Student: The target is the KH-like domain of the GTPase Der from Flavobacterium johnsoniae: QRISTSKFNEYMLKVIEAYPPPAMKGKYVKIKYCMQLPTQTPQFVFFANLPQYVKEPYKRYLENKIRDNWDFAGVPIDIYIREK

The starting antibody Fv, numbered sequentially along each chain, is: VH: QVQLVESGGGVVRPGRSLRLSCAASGFTFSKYDMNWVRQAPGKGLEWVAYISNDGSKKYYRDSVKGRFTISRDDSKNTLYLQMNSLRTEDTAVYYCARAFLSDYGEYDYKNTLPVWGLGTTVTVSS VL: DIVMTQSPLSLSVTPGEPASISCRSSQSLENEHGLNFLDWYLQKPGHSPQLLIYLDWVRASGVPDRFSGSGSGTEYTLKISRVEAEDVGVYYCMQSSKYPPTFGQGTKLEIK

Modelled complex:
């Protein structure tokens, strides 16, 4: 099942605001938009100003928060970070 | 297994009418926007028409407006294209094509076509 | 209407070598969020078209990772890292940004 982009943003942007990506060498990562891709398997994209600074621990945090709110038990989730 | 099978093509003279059908199976037809795309012999692809999942929106390429009507019957899992006043330039293979499931509000341009039918040939000649 | 221009129109490639196909649009296909509404389709000889890539870079289900898309604004590229015999056919870009959706004129790929 596909999560609507508005519901996904409403939840995930609050998650990100509460625990933002770590700053890297004085540079702040901003994520202001995200969505589920229209794929058979669950794939999500988050748009960041500095995607190279969104590291695997933070992607795991995002994945864990997705799984907390939506049932993807036993299904691999892919997370992509793209530049905005 | 998701499948789209077109029928109703044939050879007709200019000015005549044809109705194409596209039988859908393997998915919940009523949830998807549908399209017709055509390809003239030896030529490229050309979008023809669109209908939203609930049938409330219909769009046509300019060259077929007023002559072609797209419609759907969700009880029969069938997409239709009524083609009136056919011209020689309408000669093509006609494909029905299914969009992705709509994400209301953000991905409303449902022109990406992940599923295509087999095609049916329409020849308009005198 | 948005005009889509492909280059080259024909391409002959030795098996195992890379290939690159360009697509230019008459106006930007990018929205305010960074989404690029550009798709790539392959039509193999005697077959219906099949979706390869959508949103510029997302591979459709079952498409091998030797296919990749990139671009922004008005310029887009499809790359095949190592061409195989099964890749022969005609490649079309299509904009999915505005009605009417429009295709490029196609690029025929052949094995040398």
């Amino acid at each position: 099942q596909r999560i609507s982009t508005s519901k996904f943003n409403e939840y995930m942007l609050k998650v990100i605001e509460a625990y933002p990506p770590p700053a890297m060498k004085g540079k702040y990562v901003k994520i202001k938009y995200c969505m589920q891709l229209p794929t058979q398997t669950p794939q999500f994209v988050f748009f960041a100003n500095l995607p190279q600074y969104v590291k695997e621990p933070y992607k795991r945090y995002l994945e864990n928060k997705i799984r907390d709110n939506w049932d993807f038990a036993g299904v691999p989730i892919d997370i992509y970070i793209r530049e905005k | 297994q998701v499948q789209l099978v077109e029928s109703g093509g044939g050879v007709v003279r200019p000015g005549r009418s044809l109705r194409l059908s596209c039988a859908a199976s393997g998915f919940t037809f009523s949830k998807y926007d549908m399209n017709w795309v055509r390809q003239a012999p030896g030529k490229g692809l050309e979008w023809v028409a669109y209908i939203s999942n609930d049938g409330s929106k219909k769009y046509y390429r300019d060259s077929v407006k007023g002559r072609f009507t797209i419609s759907r019957d969700d009880s029969k899992n069938t997409l239709y294209l009524q083609m009136n006043s056919l011209r020689t330039e309408d000669t093509a293979v006609y494909y029905c094509a299914r969009a992705f499931l709509s994400d209301y509000g953000e991905y409303d341009y449902k022109n990406t076509l992940p599923v295509w039918g087999l095609g049916t040939t329409v020849t308009v000649s005198s | 209407d948005i005009v889509m221009t492909q280059s080259p129109l024909s391409l002959s490639v030795t098996p195992g070598e890379p290939a690159s196909i360009s697509c230019r649009s008459s106006q930007s296909l990018e929205n305010e969020h960074g989404l690029n509404f550009l798709d790539w389709y392959l039509q193999k000889p005697g077959h219906s078209p099949q979706l390869l890539i959508y949103l510029d870079w997302v591979r459709a289900s079952g498409v091998p990772d030797r296919f990749s898309g990139s671009g922004s604004g008005t310029e887009y590229t499809l790359k095949i890292s190592r061409v195989e015999a099964e890749d022969v056919g005609v490649y079309y870009c299509m904009q999915s940004s505005k009605y009417p959706p429009t295709f490029g004129q196609g690029t025929k790929l052949e094995i040398k």

Tutor: Every structure and ranking here is a computed prediction, with no experiment behind it.

Student: How does the mutant with VH L101→E, D103→L and Y109→F fare?

Tutor: It ranks better and becomes the working design. VH Y109 has no steady contact, whereas phenylalanine lies against target M35 and P38, a natural nonpolar match. VH L103 gives up aspartate's salt bridge to target R2 and hydrogen bonds to T5, but rests against R2 and S4. VH E101 keeps the backbone hydrogen bond to target R2. This mutant alone cannot tell us which edit helps.

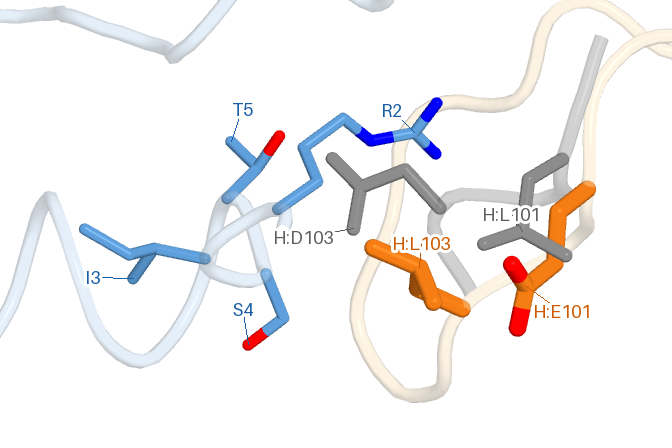
VH D103→L and L101→E beside target R2, I3, S4 and T5, with old side chains gray, new ones orange and target residues blue. In every panel, a dashed line is a polar contact in that particular model; the text follows the consensus of the predictions, so the two can differ.

Student: What about VH Y104→W with E106→R?

Tutor: That pair ranks worse. VH Y104 only grazes target S4 and S6, while tryptophan reaches R2, Q36, L37 and P38. However, VH position 106 loses its salt bridge to target R2, and VH L103 leaves target R2 and S4. The added packing apparently fails to cover those losses.

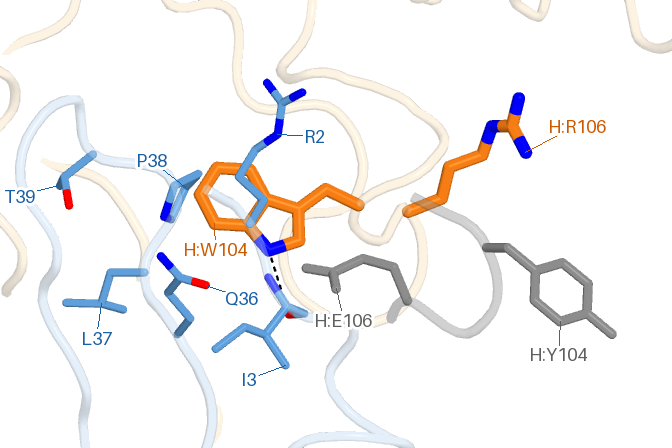
VH Y104→W and E106→R near target R2, Q36, L37 and P38, with the old binder overlaid on the new pose.

Student: And VH Y107→D?

Tutor: The ranking hardly moves, so the edit is not kept. Packing against target Y33 gives way to a salt bridge with R2. Elsewhere, VH L103 loses target S4, and VL D56 loses its salt bridge to target R82. Gains and losses seem to cancel.

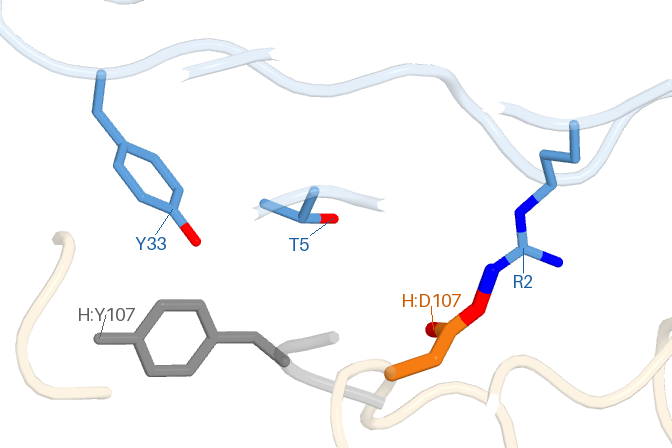
VH Y107→D with target R2, T5 and Y33.

Student: What happens with VH Y104→K and VL E30→Q?

Tutor: This mutant ranks better, and both edits carry forward. Either residue at VH 104 only brushes target S4 and S6, and neither at VL 30 makes a steady contact. VH D108 gains a hydrogen bond to target Y33, while VL E32 loses its backbone bond to target K84. These contacts do not clearly explain the improvement.

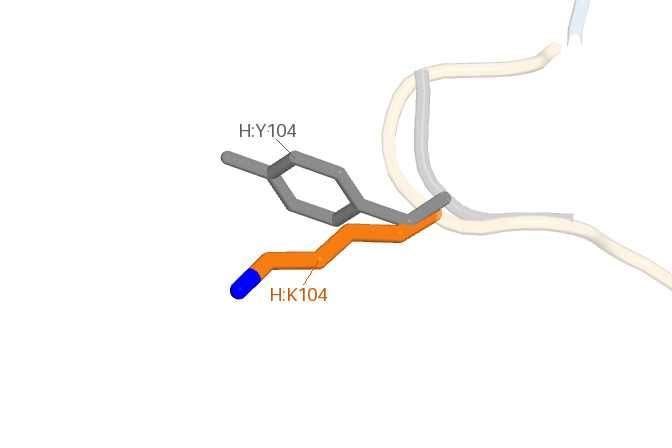
VH Y104→K, with no target residue near enough to draw.

Student: How about VL L35→V?

Tutor: It ranks far better and joins the working design. Leucine contacts target M35 and F47, while the shorter, beta-branched valine contacts Y33 and F47. VH D108 also gains packing against target Y33, although VH E106 loses a hydrogen bond to the backbone of target T5. The smaller side chain may let both loops settle around that tyrosine.

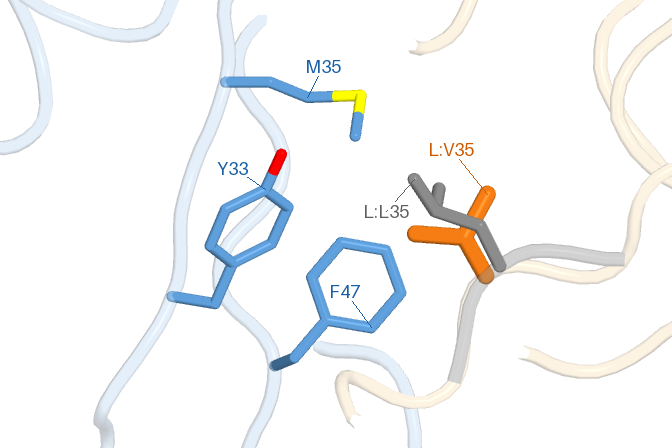
VL L35→V among target Y33, M35 and F47.

Student: What does VH E106→R do alone?

Tutor: Alone, it ranks far worse. Glutamate forms a salt bridge with target R2 and a hydrogen bond with T5, whereas arginine finds no steady partner. Packing also shifts around target Y33 and M35. Reversing the charge probably turns attraction to target R2 into repulsion.

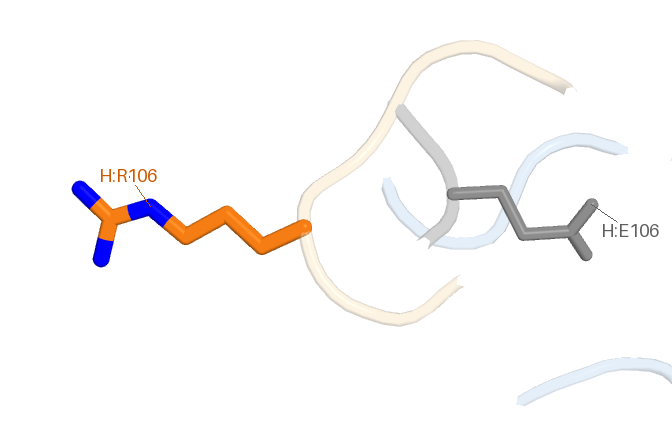
VH E106→R, with the old binder overlaid on the new pose and no target residue near enough to draw.

Student: And VL G34→K?

Tutor: The mutant ranks far worse. Glycine skims target F47, E83 and K84. Lysine lies against target K84, but the salt bridge between VL D56 and target R82 disappears. A positive charge beside a target lysine may be unfavorable, or the loop may need glycine's small size and flexibility.

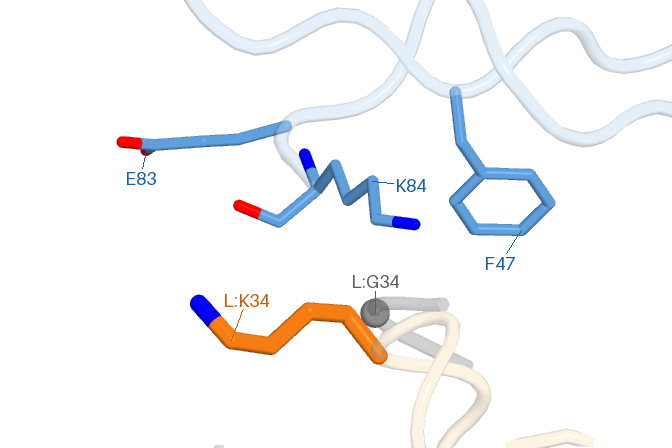
VL G34→K beside target F47, E83 and K84.

Student: Where does VH L103→F with VL Y54→G and D56→N land?

Tutor: It ranks far worse than the working design. VH F103 retains leucine's contacts with target R2 and S4. Removing the VL Y54 ring loses the packing against target P38, and neutral VL N56 cannot keep the salt bridge to target R82. VH E106 also trades its bridge to target R2 for contacts along S4 to S6. The VL losses are plausible causes, but neither is isolated.

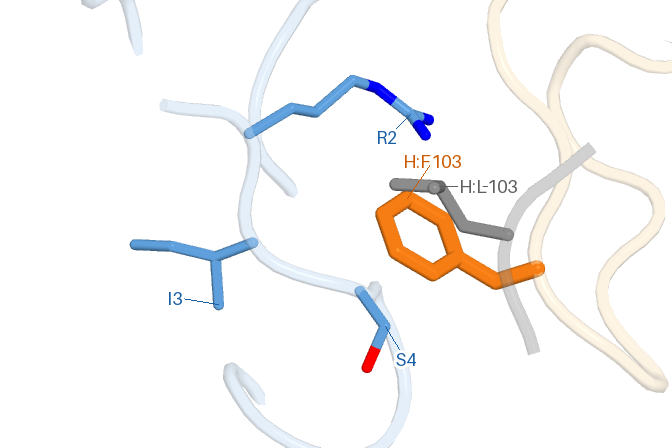
VH L103→F with target R2, I3 and S4.

Student: What of VH F100→I and E106→F with VL Y54→L?

Tutor: Together they rank worse. VH I100 and VL L54 both still touch target P38, as the rings do. VH F106 rests against target T5 but cannot supply glutamate's salt bridge or hydrogen bond, and VH E101 loses its backbone bond to target R2. The missing polar contacts may matter, though the two smaller side chains could contribute.

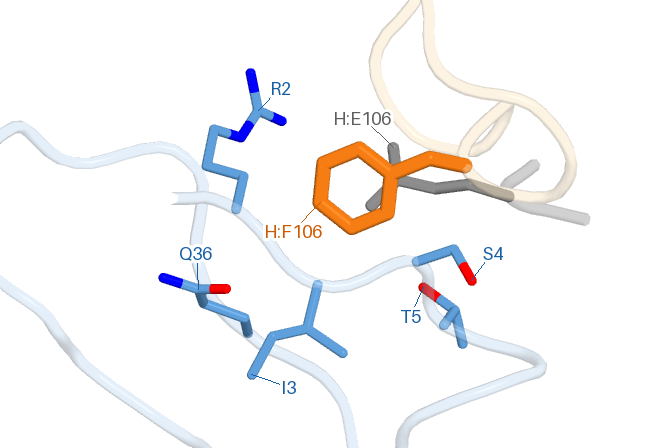
VH E106→F near target R2, S4, T5 and Q36.

Student: How do VH G105→Q and D108→N with VL W57→Y compare?

Tutor: They rank far worse. VH Q105 adds a hydrogen bond to target S6, which glycine only grazes. VH N108 keeps the hydrogen bond to target Y33 and the contact with M35, but no longer packs against Y33. VL W57 spans target V45, Y80 and R82, while tyrosine reaches only R82. That patch may need the larger ring, though the three edits' effects cannot be separated.

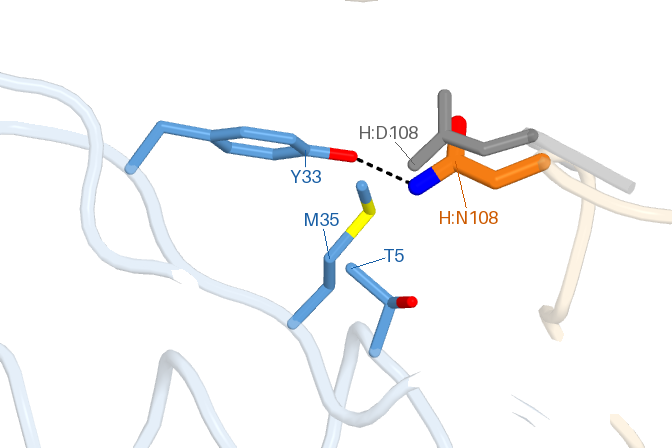
VH D108→N with target T5, Y33 and M35.

Student: And VH L103→F with VL E32→D?

Tutor: This one ranks about level, and the working design stands. Phenylalanine covers target R2 and S4 as leucine does, and either acid at VL 32 scarcely reaches target K84. That tolerance suggests the VL edits are the trouble in the earlier mutant containing VH F103.

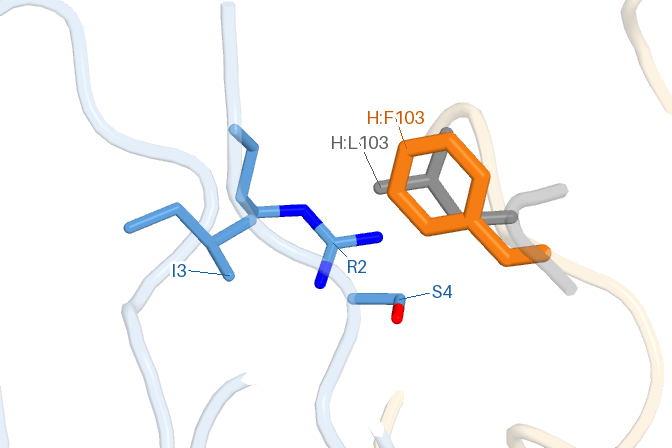
VH L103→F beside target R2, I3 and S4.

Student: What comes of VH L103→N and D108→M?

Tutor: The combination ranks worse. VH N103 gives up leucine's packing against target R2 and S4, merely brushing R2. VH M108 still lies against target Y33 and M35 but lacks aspartate's hydrogen bond to Y33. Either loss could account for the drop.

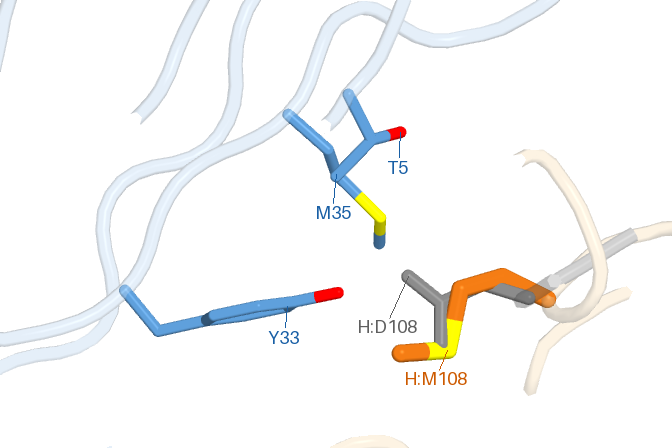
VH D108→M near target T5, Y33 and M35.

Student: How about VL V35→I, D56→M and W57→P?

Tutor: That mutant ranks far worse, and its placement on the target is too uncertain to read new contacts. In the working design, these positions touch target Y33 and F47, bridge to R82, and cover V45, Y80 and R82, respectively. Removing both the charge and the large ring plausibly undermines that surface, and proline may distort the loop.

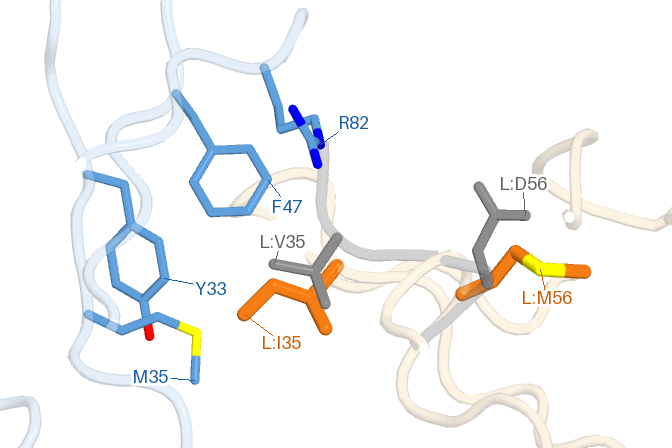
VL V35→I and D56→M with target Y33, M35, F47 and R82.

Student: What does VH F109→Y do?

Tutor: Restoring the starting tyrosine ranks worse. Phenylalanine contacts target M35, L37 and P38. Tyrosine keeps P38 but leaves the other two, instead touching and hydrogen bonding to target R2. VH D108 also loses its packing against target Y33. Only a hydroxyl differs, so this nonpolar patch appears to prefer the plain ring.

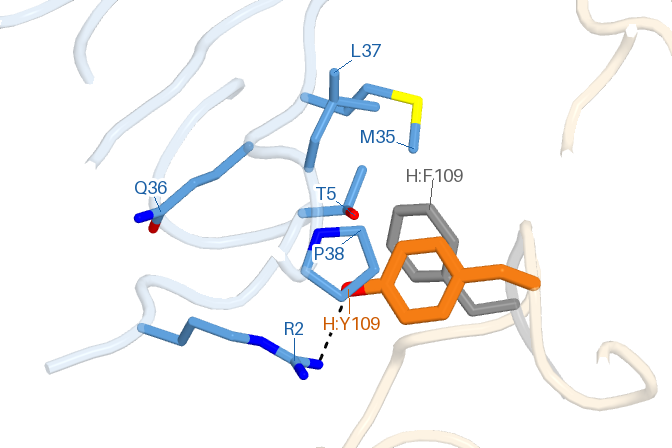
VH F109→Y among target R2, M35, L37 and P38.

Student: And VH E106→A with D108→N?

Tutor: These edits rank worse. Alanine loses the salt bridge to target R2 and the hydrogen bond to T5. Asparagine again keeps its hydrogen bond to target Y33 without packing against it, and VL V35 loses that tyrosine too. This fits a preference for glutamate at VH 106, though either edit may contribute.

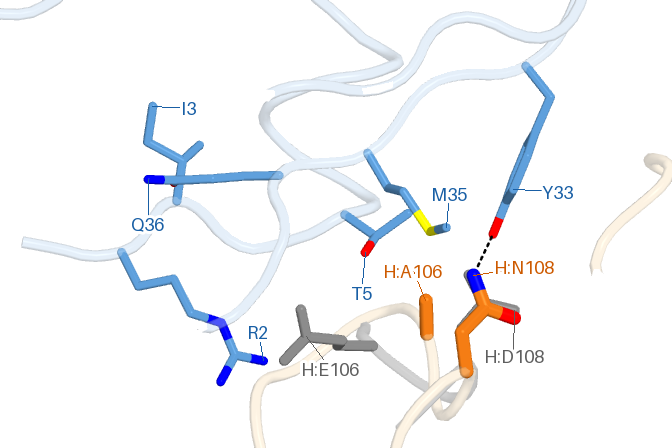
VH D108→N and E106→A near target R2, T5, Y33 and M35.

Student: What about VL G34→R?

Tutor: It ranks far worse. Where glycine makes only glancing contact, arginine lies against target K84 and hydrogen bonds to its backbone. Those gains do not explain the fall. As with lysine, bulk, positive charge or lost backbone freedom may be responsible.

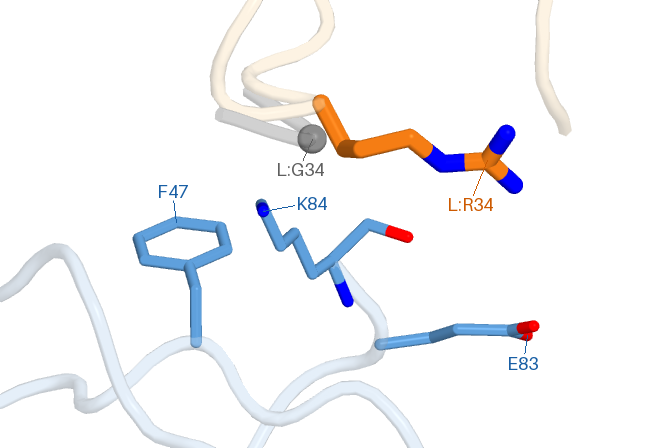
VL G34→R beside target F47, E83 and K84.

Student: Which design comes out best overall?

Tutor: The working design with VH L101→E, D103→L, Y104→K and Y109→F, plus VL E30→Q and L35→V. It ranks far better than the start and has a confidently predicted interface. Its sequence is: VH: QVQLVESGGGVVRPGRSLRLSCAASGFTFSKYDMNWVRQAPGKGLEWVAYISNDGSKKYYRDSVKGRFTISRDDSKNTLYLQMNSLRTEDTAVYYCARAFESLKGEYDFKNTLPVWGLGTTVTVSS VL: DIVMTQSPLSLSVTPGEPASISCRSSQSLQNEHGVNFLDWYLQKPGHSPQLLIYLDWVRASGVPDRFSGSGSGTEYTLKISRVEAEDVGVYYCMQSSKYPPTFGQGTKLEIK

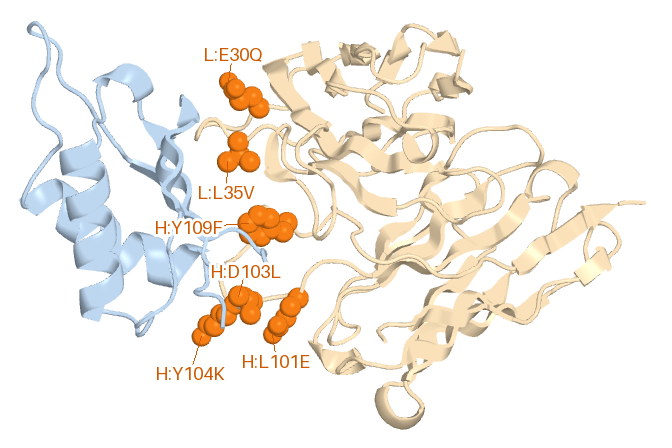
The whole final complex, with the target pale blue, the binder pale orange and side chains that differ from the start as orange spheres.

Student: So what does this target want from a binder?

Tutor: The predictions favor nonpolar packing, with phenylalanine at VH 109 against target M35, L37 and P38, and a compact valine at VL 35 against target Y33 and F47. Single edits support both. VH F100 and VL Y54 also meet target P38, VL H33 meets target Y33, and VL V58 meets target L37.

Around target R2, they favor glutamate at VH 106 for the salt bridge, alongside a backbone hydrogen bond from VH 101 and leucine or phenylalanine at VH 103. Combined edits suggest, less firmly, keeping VH D108 against target Y33, an acid at VL 56 for target R82, and the broad VL W57 ring over target V45, Y80 and R82.

They disfavor arginine at VH 106, a hydroxyl on the VH 109 ring, and long basic side chains in place of VL G34, even where a replacement adds contacts of its own.